A tyrosine flanked by a glutamine and a proline marks the C-terminal loop of a rhodanese domain protein from Psychromonas. That loop and a nearby helix form the site for a helical minibinder of 74 residues. All structures and binding outcomes here come from computer prediction rather than measurement.

The target sequence is: MIIKNMLKLATLLLFSSFCNAQVSHIEPQQLIKQIQNEKLLVILDVRTENEYTQGHIQGAINIPYDQLRKEQDKIIAYKDQQVILYCHSGRRADMAARTLQALGFTKLIDLTGHMVLWEQLQYPLVN

The starting binder is: EEEEEEEEEDEVEELVLQMYKRQIRRAERRGASSRAFREARFWIYRALSAPPPERRKYFAEFAKYWREFKREQQ

Structure prediction before any mutation:
Amino acid sequence: MIIKNMLKLATLLLFSSFCNAQVSHIEPQQLIKQIQNEKLLVILDVRTENEYTQGHIQGAINIPYDQLRKEQDKIIAYKDQQVILYCHSGRRADMAARTLQALGFTKLIDLTGHMVLWEQLQYPLVN
Amino acid sequence: EEEEEEEEEDEVEELVLQMYKRQIRRAERRGASSRAFREARFWIYRALSAPPPERRKYFAEFAKYWREFKREQQ
Repeated sequence: MIIKNMLKLATLLLFSSFCNAQVSHIEPQQLIKQIQNEKLLVILDVRTENEYTQGHIQGAINIPYDQLRKEQDKIIAYKDQQVILYCHSGRRADMAARTLQALGFTKLIDLTGHMVLWEQLQYPLVN
Repeated sequence: EEEEEEEEEDEVEELVLQMYKRQIRRAERRGASSRAFREARFWIYRALSAPPPERRKYFAEFAKYWREFKREQQ
């Protein structure tokens, strides 16, 4: 009796741990290399539209973090692919990751240091 | 090791310079010709021609004029 309950609890804990898997990270230097290799990338900028138009990473799609559910038809086709997320400093990207995970995205990648580090490194932007 | 880390940093630096060079070439094809643009163009090519220890000073000049050029476009 007690062993069966412990087995069921262990099963629930495994599912919970699986659902809370950490988001991977990519360094700005690695992203530069992937962009230059013309790799097919999905890069999602979750900043405001104004921030995006002032300058963004080459190839990035813009969907502000608080509009992801409303605008999900723009990105849902990529839910089984690697998606690189960034915002300005990380907070909005963390919130976006939780929303995207709830929408079924399983291969999210966070840009280490976000736009703050990218700009500190003086890496190029487009607009 | 330390030497391998330096080689990777130089490789990424080269890639970044090439990305900026492409942006310079695109702007040139679109008719950019201001003084800020011409200075930016000069310094990006100077940085690309330099050995790695000298690139940062030339890139700093490029970045100054590139920011000025981008402001002109706003």

The binder's first helix runs from the target helix bearing I32 and K33 to the loop around the tyrosine, Y123, while its third helix meets target Q122. Each trial makes one or two swaps in the parent, meaning the best design so far, and is judged against it. Swaps always refer to binder residues.

Trial 1 is V12T/K70E. Binder V12 rests against target Q29, I32 and K33, while K70 only grazes target N127. The short version: much worse predicted binding. The variant has no reliable placement on the target, so there are no new contacts to read. Threonine keeps valine's shape but trades a methyl for a hydroxyl, which may be costly beside I32. The charge reversal at 70 could also contribute.

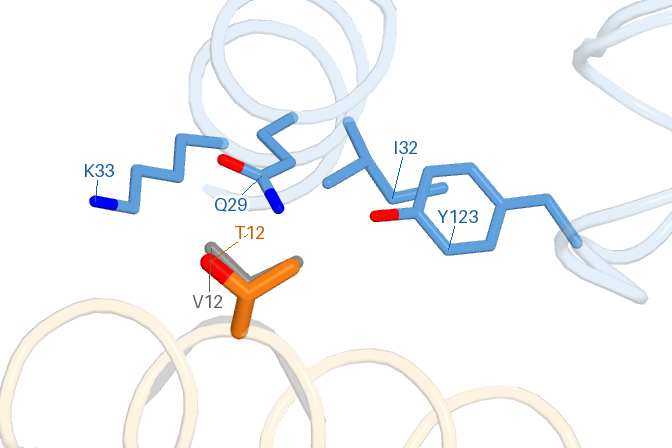
V12T beside target Q29, I32, K33 and Y123, with the old side chain gray, the new one orange and target residues blue. Dashes in these pictures mark polar contacts in a single prediction; only those that persist from model to model count as bonds in the text.

Trial 2 is M19L/K70Q. Binder M19 lies against target I32, Q36 and P124, and K70 again just reaches N127. The predicted effect on binding is strongly detrimental. L19 keeps I32 and P124 but exchanges Q36 for I35, and Q70 brushes L125. Binder R22 gains a salt bridge to target E38, while V12 loses I32 and K33. The shorter, branched leucine may seat the helix differently, though its effect cannot be separated from that of K70Q.

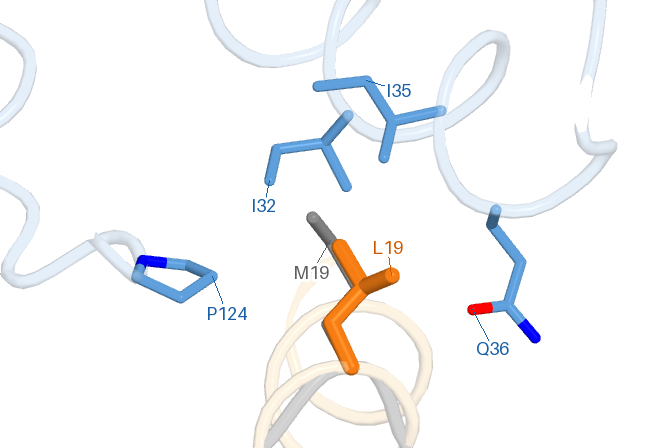
M19L near target I32, I35, Q36 and P124, with the old binder laid onto the new pose.

Trial 3 is E11R/Y20W. Binder E11 forms a salt bridge with target K33, and Y20 lies on P124 while hydrogen bonding to the backbone of Q122. With these swaps in place, predicted binding falls sharply, and no dependable complex emerges. Arginine puts a positive charge next to a lysine, while tryptophan adds bulk and lacks tyrosine's hydroxyl. Either could be enough.

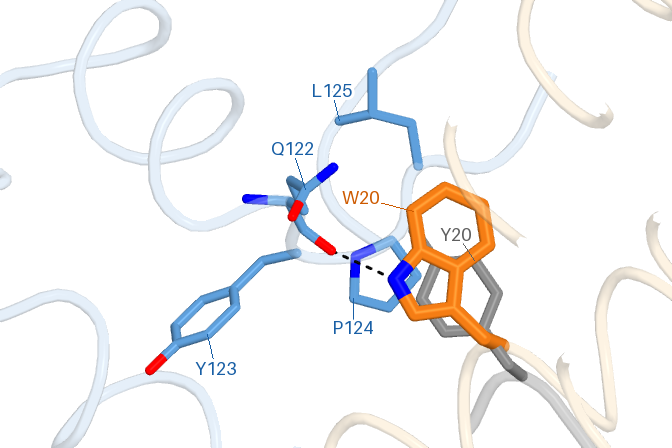
Y20W beside target Q122, Y123, P124 and L125.

Trial 4 is L15E/F59Y. Binder L15 nestles against target I32, K33 and Q36, and F59 leans on Q122. The computed binding outlook is very negative, and the binder's position is left uncertain. A glutamate near K33 might seem attractive, but it replaces a nonpolar side chain that also covers I32, and stripping water from a charge is expensive. The added hydroxyl at 59 may play a part too.

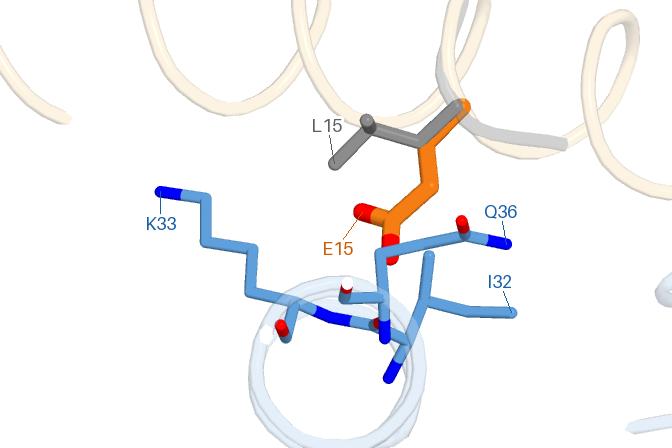
L15E near target I32, K33 and Q36, with the variant laid onto the earlier design's pose.

Trial 5 is E8Q/V16N. Binder E8 pairs with the charge of target K33, and V16 touches I32 and Y123. Introduce these swaps and what you get is a steep decline in predicted binding, with no trustworthy pose. Glutamine cannot form the salt bridge. Asparagine brings a polar group to a nonpolar patch and is a poor helix former, so both swaps are plausible causes.

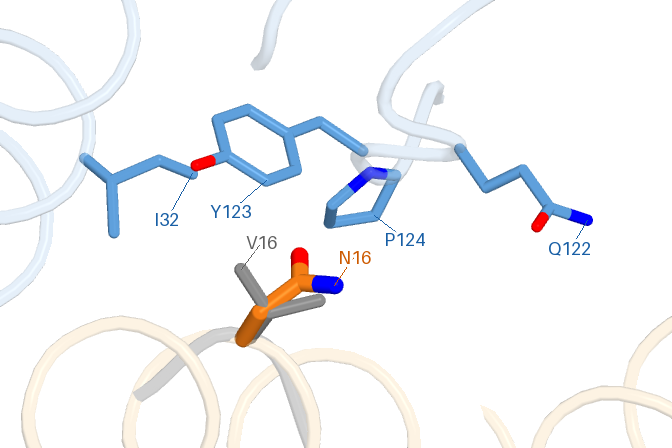
V16N near target I32, Q122, Y123 and P124, with the variant laid onto the earlier design's pose.

Trial 6 is F59L alone. The ring of binder F59 rests on target Q122. The short version for F59L: binding is expected to be much worse. Leucine makes only glancing contact with Q122, and although binder V16 picks up target P124, that does not compensate. In this parent, the smaller side chain probably leaves the third helix with too little hold on the loop.

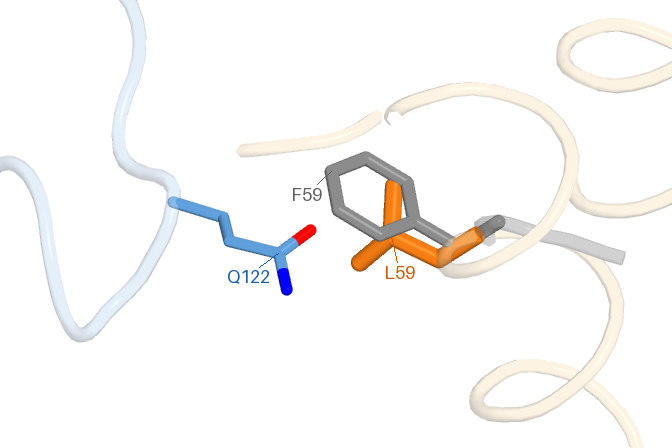
F59L beside target Q122.

Trial 7 is L15I/A63V. Binder L15 contacts target I32, K33 and Q36, while A63 scarcely reaches Q122. The computed effect on binding is favorable, and this variant becomes the parent. I15 keeps the same partners, and V63 now sits against Q122. Binder Y20 gains target Y123, while V12 loses I32 and K33 and M19 loses Q36. Valine's extra carbons may fill a gap by the loop, but the reshaped residue at 15 could matter as much.

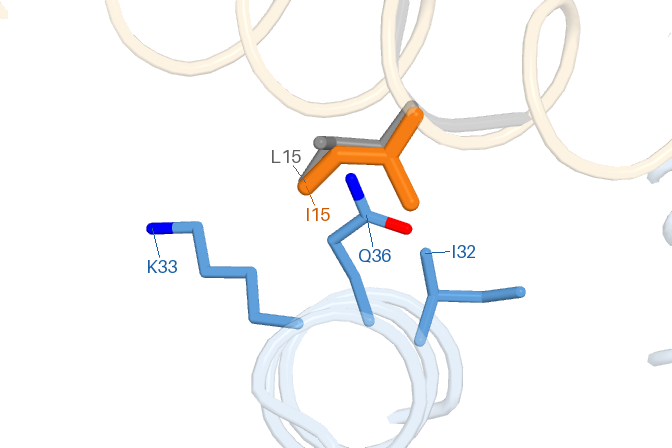
L15I beside target I32, K33 and Q36.

Trial 8 is E8Y/E11Y. Both binder glutamates form salt bridges with target K33. With the tyrosines in place, modelled binding drops steeply. The rings lie against K33 and binder V12 regains contact with it, but the salt bridges are gone and Y20 loses target Y123. Nonpolar contact with the lysine appears to be a poor substitute for pairing with its charge.

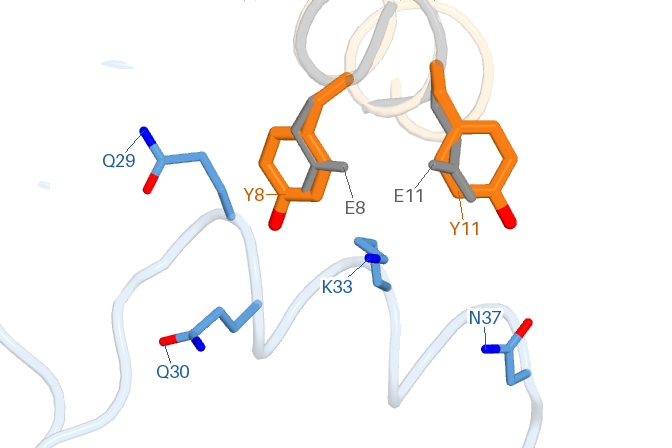
E8Y/E11Y near target Q29, Q30, K33 and N37.

Trial 9 is M19F/Q23L. Binder M19 now touches target I32 and P124, and Q23 hydrogen bonds to the backbone of L125. The predicted binding outlook is neutral, so the parent stays. F19 keeps methionine's partners and adds target Q58, and binder V12 regains K33. L23 loses the hydrogen bond and only skims P124, L125 and V126. A gain at 19 may offset a loss at 23, or both swaps may matter little.

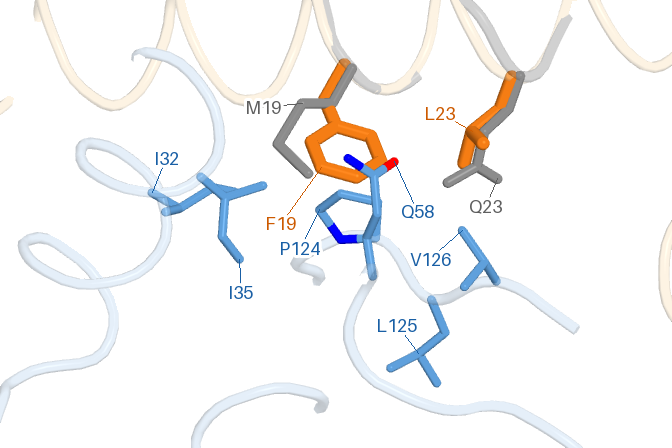
M19F/Q23L near target I32, I35, Q58, P124, L125 and V126.

Trial 10 is V16Y/M19F. In the parent, binder V16 sits against target Y123, and M19 against I32 and P124. Introduce this pair and what you get is a large decline in expected binding, with no convincing placement. Since M19F was tolerated alongside Q23L, suspicion falls on V16Y. A tyrosine may not fit where valine does, especially with another ring a helical turn away.

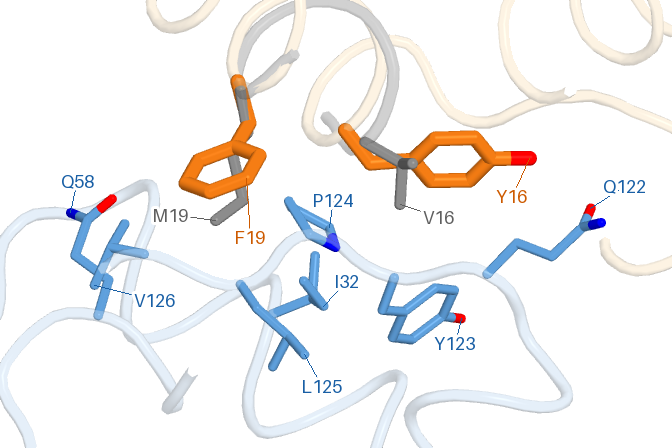
V16Y/M19F near target I32, Y123 and P124, with the variant laid onto the earlier design's pose.

Trial 11 is Y20L/V63H. Binder Y20 hydrogen bonds to the backbone of target Q122 and lies along Y123 and P124, while V63 contacts Q122. The short version: binding is predicted to be far weaker. L20 retains only P124. H63 still meets Q122, but binder F59 no longer does. Leucine has neither tyrosine's reach nor its hydroxyl, and the larger histidine may push the third helix out of position, so the grip on the loop probably suffers from both sides.

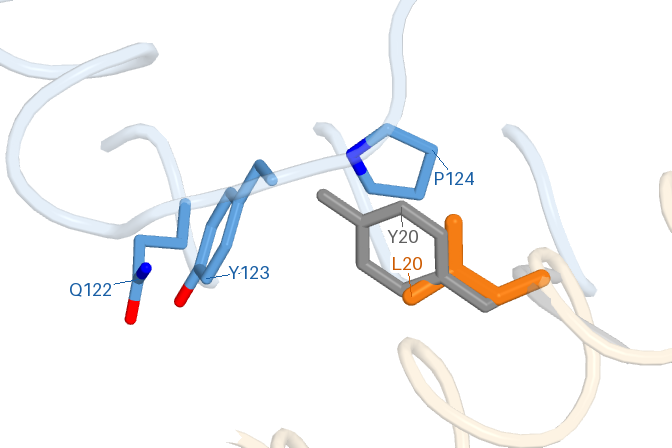
Y20L beside target Q122, Y123 and P124.

Trial 12 is E13M. Binder E13, in the first helix, has no lasting contact with the target. The predicted effect of E13M on binding is favorable, and the swap joins L15I and A63V in the parent. M13 makes no lasting contact either, so the contacts do not explain the gain. One possibility is that removing a charge from this very acidic stretch steadies the helix.

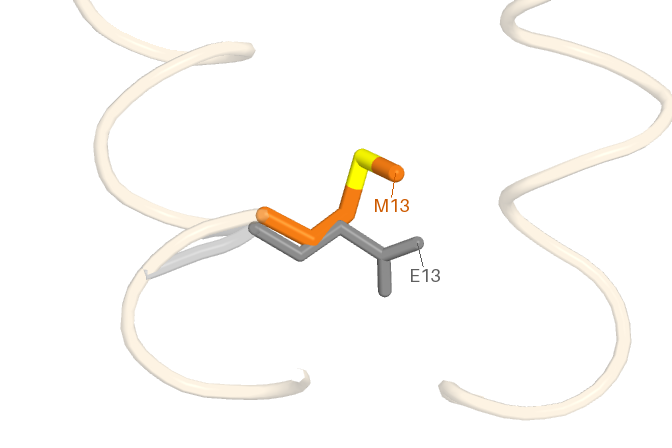
E13M, with no target residue close enough to be drawn.

Trial 13 is E8D/Q23E. Binder E8 forms a salt bridge with target K33, and Q23 bonds to the backbone of L125. With these swaps in place, predicted binding falls, and the parent is kept. D8 preserves the salt bridge, but E23 loses the hydrogen bond and only brushes L125 and V126. Losing that bond was tolerable in the Q23L variant, so the cost may come from placing a charge by the loop, or from aspartate's shorter reach and weaker helix preference.

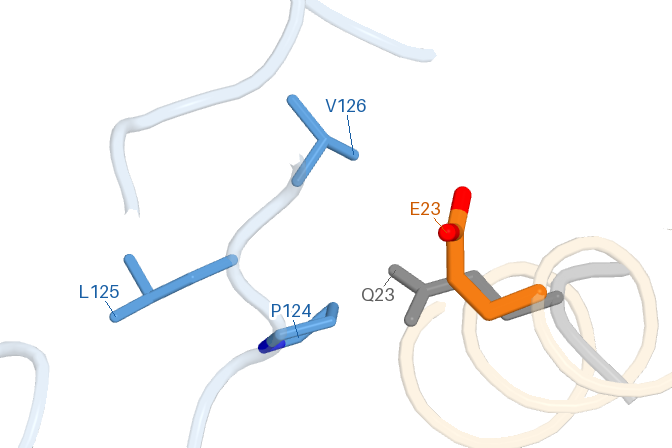
Q23E beside target P124, L125 and V126.

Trial 14 is V12A/I15L. Binder V12 now contacts target Q29 and Y123, and I15 contacts I32, K33 and Q36. The modelled binding outlook is strongly negative. A12 keeps Q29 but loses Y123. L15 has the same partners as isoleucine, and binder V16 gains I32 and P124. Alanine may leave a hollow beside Y123, although returning to leucine could also undo part of the earlier gain.

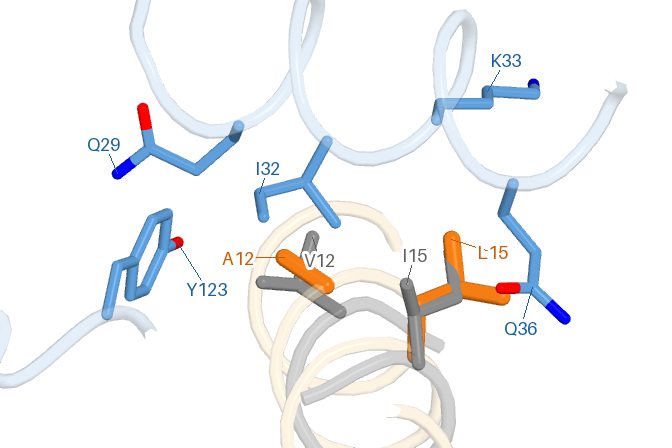
V12A/I15L near target Q29, I32, K33, Q36 and Y123.

Trial 15 is F59L/A60T. Binder F59 leans on target Q122, while A60 has no regular partner on the target. Introduce these swaps and what you get is an improvement in predicted binding, so both enter the parent. L59 sits against Q122 and T60 hydrogen bonds to it. Binder R56 gains hydrogen bonds to Q122 and the backbone of L121, and K70 gains one to N127, while I15 loses I32.

F59L alone did badly in trial 6, which suggests that leucine depends on its surroundings. It may leave room for a polar network that threonine helps to build. The parent has also changed since that trial, however, so A60T cannot take sole credit.

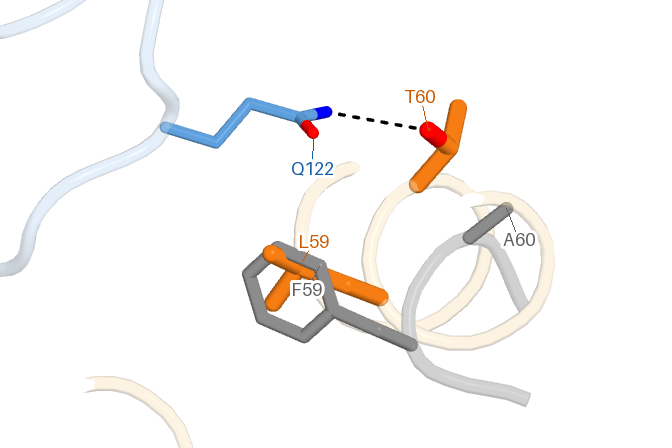
F59L/A60T beside target Q122.

Trial 16 is R46K. Binder R46 lies in the second helix and makes no sustained contact with the target. The short version for R46K: no expected change in binding, and the swap is not kept. Lysine also stays clear of the target, and preserving the charge away from the interface probably disturbs little.

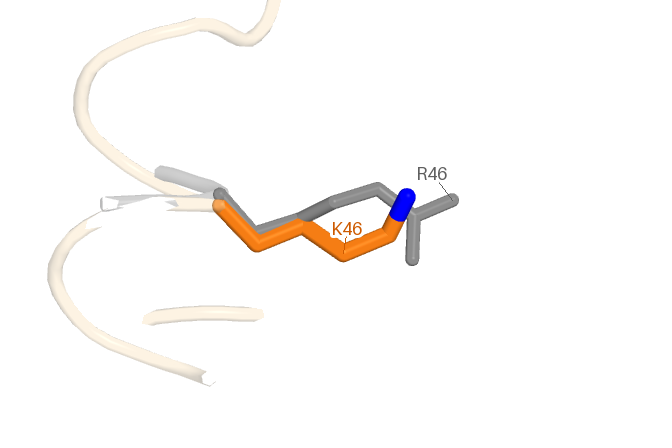
R46K, with no target residue close enough to be drawn.

Trial 17 is F37Y. Binder F37, also in the second helix, has no persistent target contact. The computed effect of F37Y on binding is neutral, and the parent stands. Tyrosine finds no partner on the target either, and the binder seems to accommodate its extra hydroxyl.

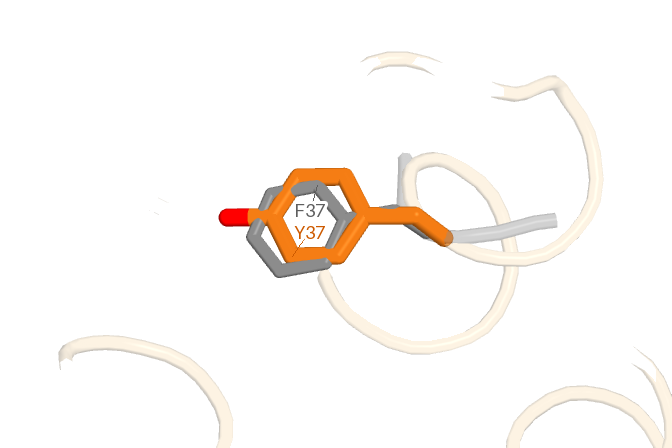
F37Y, with no target residue close enough to be drawn.

The best design overall comes from trial 15 and carries E13M/L15I/F59L/A60T/A63V. It is predicted to bind far better than the start, with a confidently modelled interface.

Its sequence is: EEEEEEEEEDEVMEIVLQMYKRQIRRAERRGASSRAFREARFWIYRALSAPPPERRKYLTEFVKYWREFKREQQ

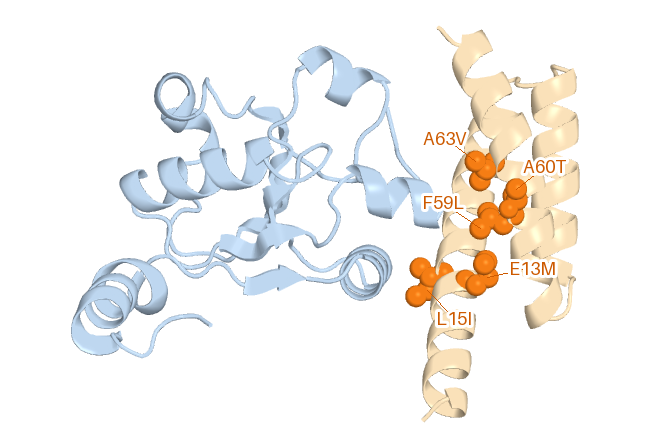
The final complex, with the target pale blue, the binder pale orange and the side chains that differ from the start shown as orange spheres.

The predictions favor a binder that holds both the target's helix and its C-terminal loop. At the helix, they favor glutamates at binder positions 8 and 11 to pair with target K33, and R22 hydrogen bonds to target Q36 in the best design. Across target Q29, I32, K33, Q36, Y123 and P124, they favor a nonpolar strip: valines at 12 and 16, isoleucine at 15, and methionine or perhaps phenylalanine at 19. Off the interface, methionine is favored over glutamate at 13.

At the loop, the predictions favor tyrosine at binder position 20, whose ring covers target Q122, Y123 and P124 while it hydrogen bonds to their stretch of backbone. Position 23 appears to suit an uncharged side chain, with glutamine able to bond to the backbone of target L125. Target Q122 is best met by nonpolar L59 and V63 together with hydrogen bonds from R56 and T60, while binder K70 reaches target N127.

The predictions argue against polar or charged side chains in the nonpolar strip, shrinking position 12, enlarging position 16, replacing Y20, and removing the negative charges facing K33. Most of these warnings come from paired swaps and are tentative for any one residue. Leucine at 59 is disfavored alone in the starting design, so it is best judged together with its neighbors.